Mutations in a minibinder designed against bacterial ribosomal protein uS9

Target, small ribosomal subunit protein uS9: MAKTDQKTGEALGTGRRKSSVARVRVKEGSGKITVNGKAFDAFFVNEQDRRAVLDTFDAVGAREKLDTRIVVSGGGVTGQSGACRMGLARALVNMDTEYFAALRDGGFLTRDSRMKERKKPGLHGARRGTQFSKR

Starting binder: GEEEEEEEDYEEEFLSILEKNPEIFLEYLEYYYKYNGLSDRLYRRMLRRLEEFLEEEEEKKKKKQ

All structures, gains, losses and neutral effects described here were computed rather than measured.

Trial 1. D9E+E56R changed the first and third helices of the starting binder, which had no reliable placement on the target and thus no assignable contacts. The predicted effect was neutral. The variant also lacked a defined binding mode, and the starting design remained the parent sequence.

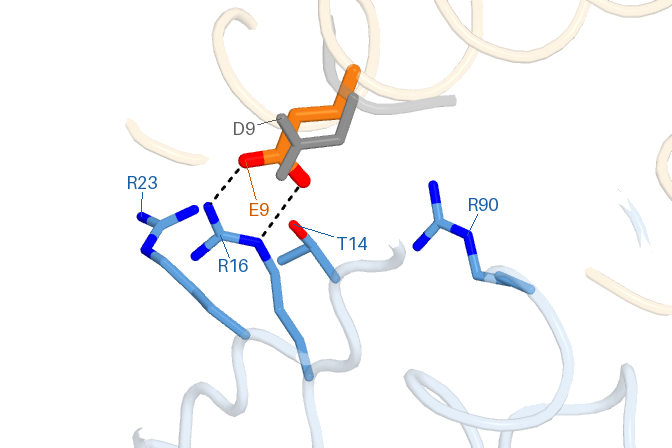
D9E near target T14, R16, R23 and R90, with the old side chain in gray, the new one in orange and target residues in blue. These views use one predicted model apiece and draw its polar contacts as dashes; a bond that most other predictions lack is treated as absent in the text.

Trial 2. E12A+E13D+R44F altered two first-helix glutamates and a third-helix arginine, again with no established contacts. The combination was computed to be favorable and became the parent sequence. The binder now adopted a defined pose: A12 lay against target M1 and K3, while D13 formed salt bridges with target K3 and R90 and a hydrogen bond to N94. F44 made no lasting contact. A small side chain beside a short carboxylate may have let the helix approach this basic patch, although the mutations were not tested separately.

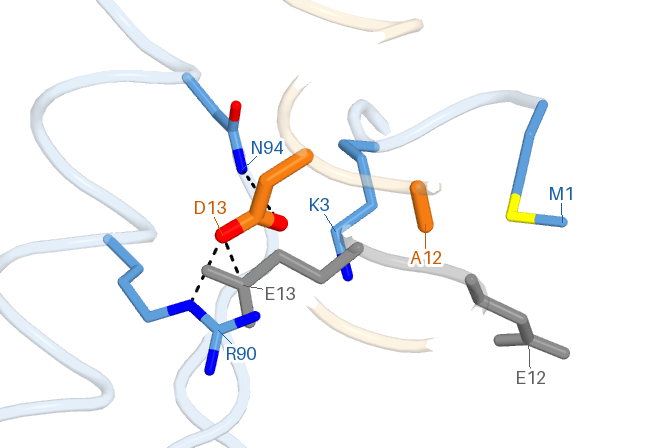
E13D and E12A with target M1, K3, R90 and N94.

Trial 3. Y31K+L38T+F44W replaced a second-helix tyrosine that rested on target R104 and L109 and hydrogen-bonded to T110, along with two residues lacking stable target contacts. The set was predicted to be highly damaging and was discarded. No reliable pose remained. Lysine would remove the ring's packing surface and put positive charge near target R104, but the other mutations may also have disturbed the binder's fold.

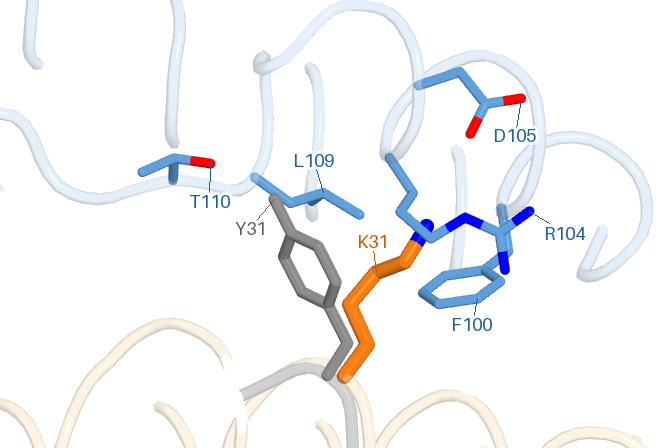
Y31K, overlaid on the earlier pose, with target F100, R104, D105, L109 and T110.

Trial 4. D13E+F44V lengthened the aspartate that bound target K3, R90 and N94 and shrank a phenylalanine away from the interface. By the model, this variant was less likely to bind, and the parent sequence was kept. Its placement became uncertain. Glutamate preserved the charge, so its extra length may have fitted poorly, though the loss of F44 was an equally possible cause.

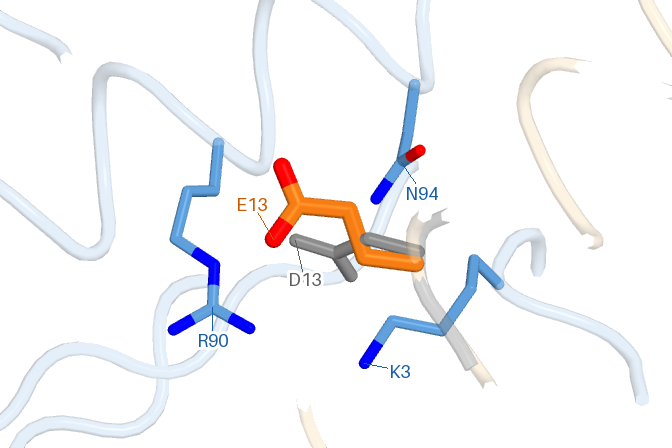
D13E, overlaid on the earlier pose, with target K3, R90 and N94.

Trial 5. A12G+E27Y removed the methyl group touching target M1 and K3 and replaced a second-helix glutamate that lay on target F100 and paired with R104. The predicted effect was strongly negative, and neither mutation was retained. The complex lost its defined arrangement. Glycine tends to destabilize helices and tyrosine cannot form a salt bridge, so either could have contributed.

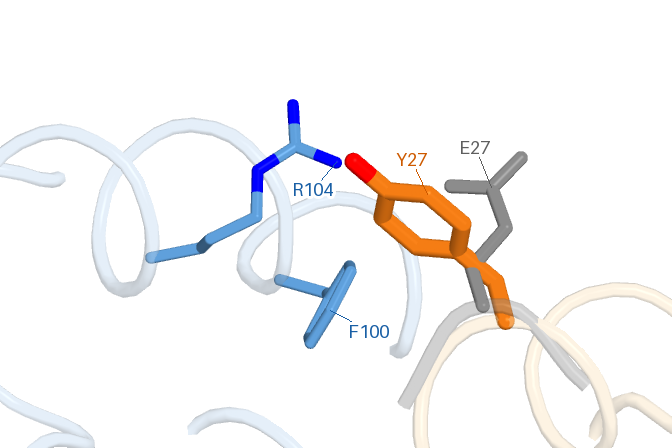
E27Y, overlaid on the earlier pose, with target F100 and R104.

Trial 6. E6D+E7M shortened a first-helix glutamate that packed and paired with target R111 and replaced its noncontacting neighbor. The pair was predicted to be tolerated but brought no gain, leaving the parent sequence unchanged. Despite a shift in pose, D6 kept both interactions with R111, and M7 did not engage the target. Charge seemed to matter more than length at position 6.

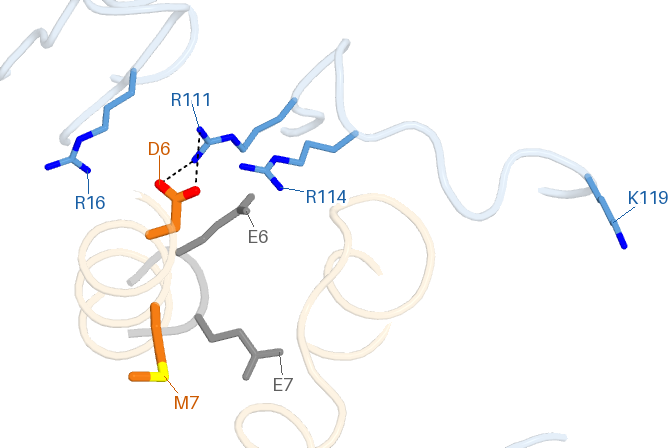
E6D and E7M with target R16, R111, R114 and K119.

Trial 7. E2L+I17L+Y31L changed a glutamate that grazed target K18, an isoleucine on target V93 and T97, and the tyrosine on target R104, L109 and T110. These mutations were predicted to be harmless overall, and were not carried forward. In a shifted pose, L2 brushed target R111, L17 contacted V93 but not T97, and L31 packed against R104, L109 and T110. Binder Y35 gained contact with target T110, while binder E6 lost its salt bridge to R111. The tyrosine's hydrogen bond appeared dispensable when nonpolar packing remained.

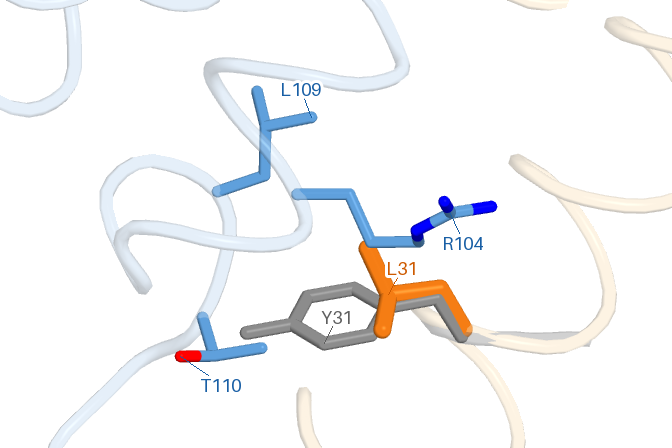
Y31L with target R104, L109 and T110, the old binder overlaid on the new pose.

Trial 8. S16N+Y31F replaced a first-helix serine touching target K3 and removed the hydroxyl from the tyrosine that hydrogen-bonded to target T110. The pair was predicted to be advantageous and gave the new parent sequence. N16 kept the K3 contact and added a hydrogen bond to target N94, while F31 packed against R104, L109 and T110. As the pose moved, binder D9 exchanged a salt bridge to target R16 and a backbone hydrogen bond to R90 for a salt bridge to R90 and a hydrogen bond to T14. Binder N21 gained a hydrogen bond to target T97, and binder I17 left V93. The added polar contacts may have explained the gain, which could not be assigned to either mutation alone.

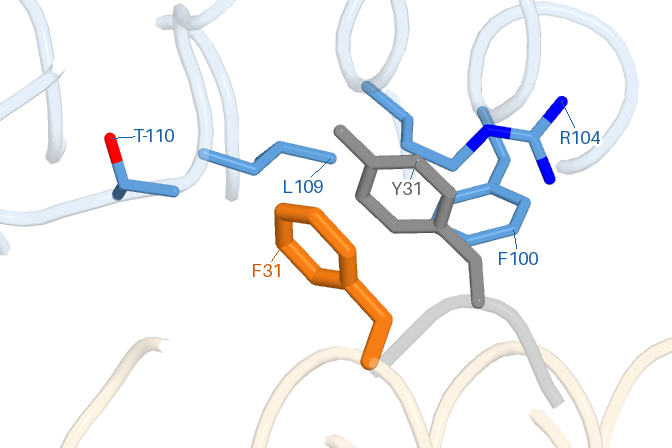
Y31F with target F100, R104, L109 and T110.

Trial 9. D9S+N36R replaced the aspartate bound to target K3, R90 and T14, and a second-helix asparagine that touched target T110 and hydrogen-bonded to the backbone of L109 and R111. The result was computed to be very unfavorable, so the parent sequence stood. No dependable pose was found. Removing an acid and adding a base probably both worked against this positively charged surface.

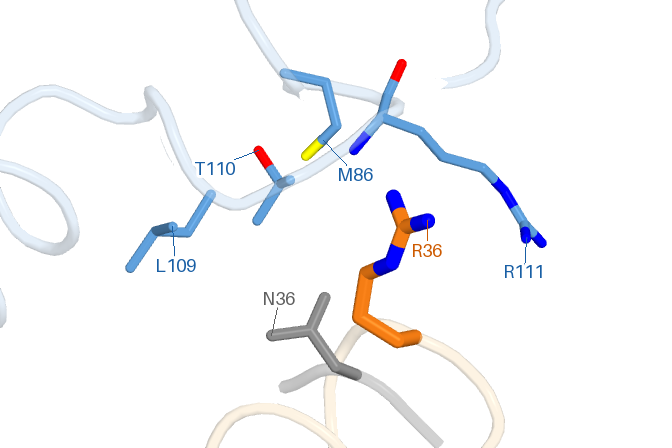
N36R with target M86, L109, T110 and R111.

Trial 10. D13N+L47V neutralized the aspartate paired with target K3 and R90 and shortened a third-helix leucine without stable target contacts. The variant was much less likely to bind, by the model, and was dropped. It had no settled position on the target. Asparagine resembles aspartate in size but cannot form salt bridges, suggesting a need for the charge, although L47V may also have loosened the binder's core.

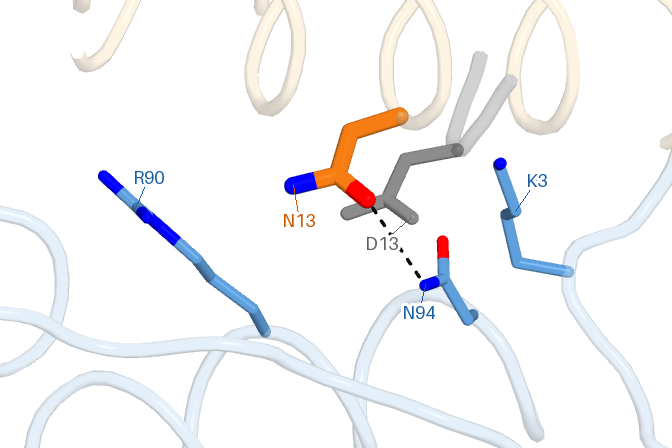
D13N with target K3, R90 and N94.

Trial 11. A12V+E51H enlarged the alanine resting on target M1 and changed a noncontacting third-helix glutamate. The pair was predicted to be very harmful and was rejected. V12 touched target K3 instead of M1, and H51 stayed off the target. Binder D9 lost its interactions with target K3, T14 and R90 and paired with R16 instead. The branched valine may have crowded K3 and disrupted this polar network.

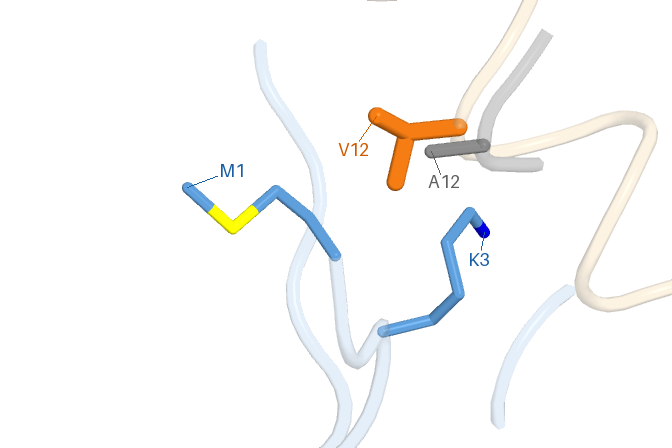
A12V with target M1 and K3.

Trial 12. N16R+E27Q+N36T changed the asparagine contacting target K3 and N94, the glutamate on target F100 and R104, and the asparagine bound along target L109 to R111. A large negative effect was predicted, and the parent sequence was retained. The binder could no longer be placed reliably. An arginine beside target K3 and the loss of the acid facing R104 were both plausible electrostatic penalties; the role of N36T was unresolved.

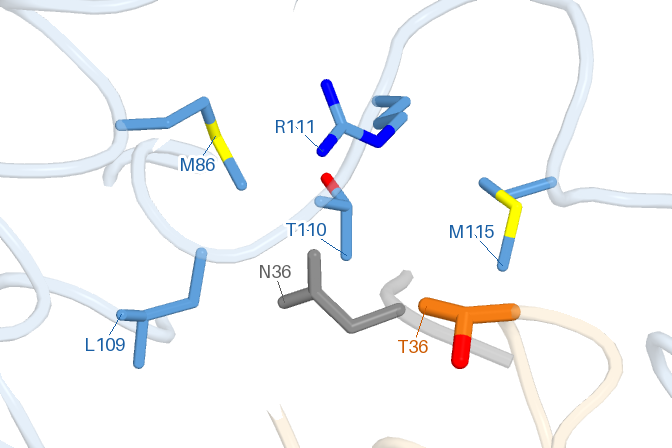
N36T with target M86, L109, T110, R111 and M115.

Trial 13. E27W+R48E replaced the glutamate contacting target F100 and R104 and reversed a third-helix charge outside the interface. The mutations were computed to be strongly unfavorable and were not kept. The pose was lost, as with tyrosine or glutamine at position 27. This pattern suggested that the salt bridge to R104 mattered, although each variant carried other mutations.

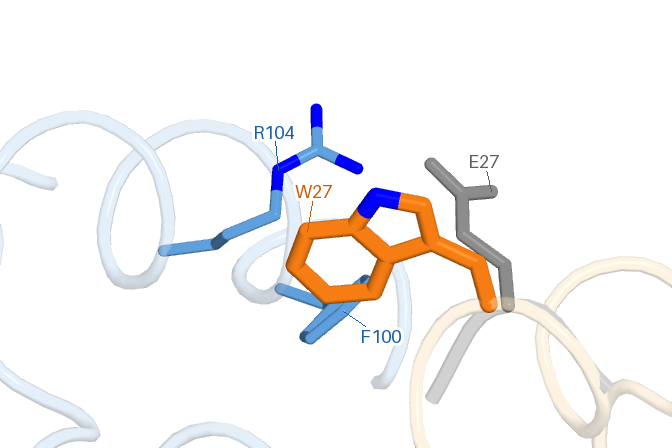
E27W, overlaid on the earlier pose, with target F100 and R104.

Trial 14. E6K+A12E reversed the charge of the glutamate that touched target R16 and paired with R111, and restored glutamate in place of the alanine on target M1. The change was predicted to be severely damaging and was abandoned. K6 still touched R16 but lost the salt bridge, while E12 paired with target K3. The pose shifted: binder I17 reached target V93 and binder K34 reached E117, but binder D9 traded target T14 and R90 for R16. The new ion pairs apparently failed to offset those lost, and D9 rearranged much as it had with valine at position 12.

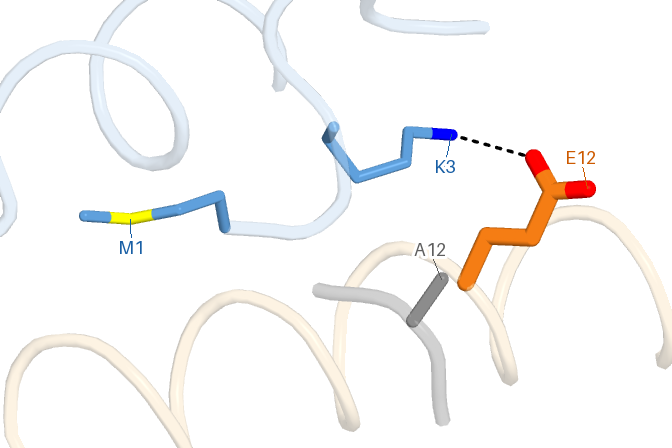
A12E with target M1 and K3.

Trial 15. N36V+L38I replaced the asparagine that touched target T110 and bonded to the L109 and R111 backbone, plus a noncontacting loop leucine. The predicted effect was positive, and the variant became the parent sequence. The pose shifted, V36 made a backbone hydrogen bond to target R118, and binder F31 gained packing against target F100. I38 remained off the target. The asparagine's hydrogen bonds were evidently replaceable, and releasing them may have let the second helix settle more favorably.

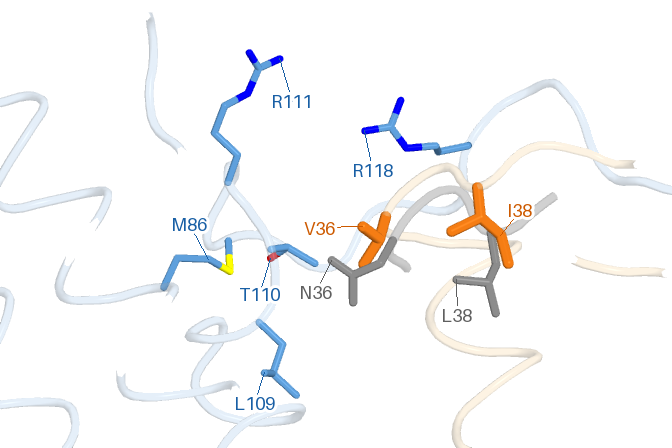
N36V and L38I with target M86, L109, T110, R111 and R118.

Trial 16. G1S+L50Y changed the noncontacting N-terminal glycine and a third-helix leucine that only brushed target Q131. The pair was predicted to be helpful and was adopted. Neither new residue made a persistent target contact, so the contacts did not explain the gain.

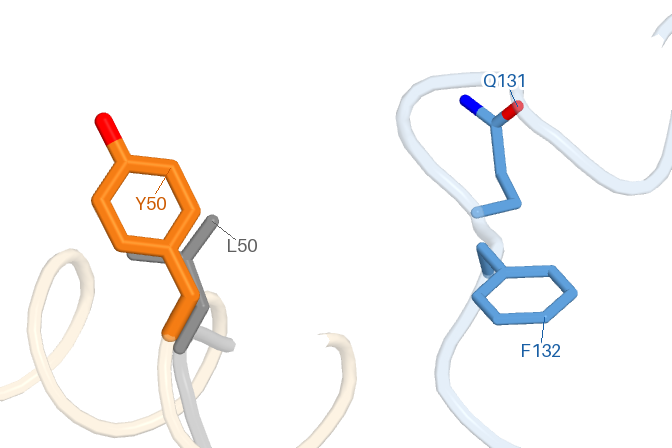
L50Y with target Q131 and F132.

The best design combined the mutations of trials 2, 8, 15 and 16. It had a confidently modelled interface and was much more likely to bind than the starting design, by the model.

Final binder: SEEEEEEEDYEADFLNILEKNPEIFLEYLEFYYKYVGISDRLYFRMLRRYEEFLEEEEEKKKKKQ

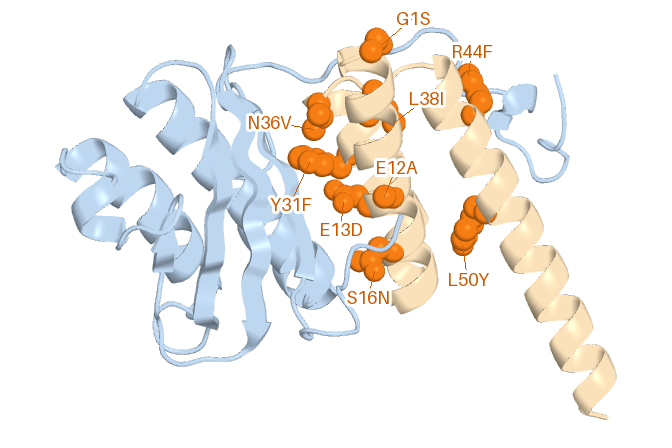
The final complex, with the target in pale blue, the binder in pale orange and side chains differing from the start as orange spheres.

The predictions favored an acidic first helix facing the target's basic residues: glutamate or aspartate at binder position 6 for target R111, and aspartates at 9 and 13 for target K3 and R90. They also favored a small alanine at 12 against target M1 and K3, and asparagine at 16 for target N94. Binder I17 and N21 met target T97.

On the second helix, the predictions favored glutamate at 27 for target R104 and a nonpolar residue at 31, with phenylalanine covering target F100, R104, L109 and T110 in the best design. Binder I24 and Y28 added packing on target F100, and binder residues 33 to 35 engaged the target loop from K116 to L123, followed by valine at binder position 36. The changes to avoid were removing the interface acids, lengthening D13, replacing A12 with glycine or larger residues, and adding positive charge at 6, 16, 31 or 36. Because mutations were always combined, these preferences remained inferences.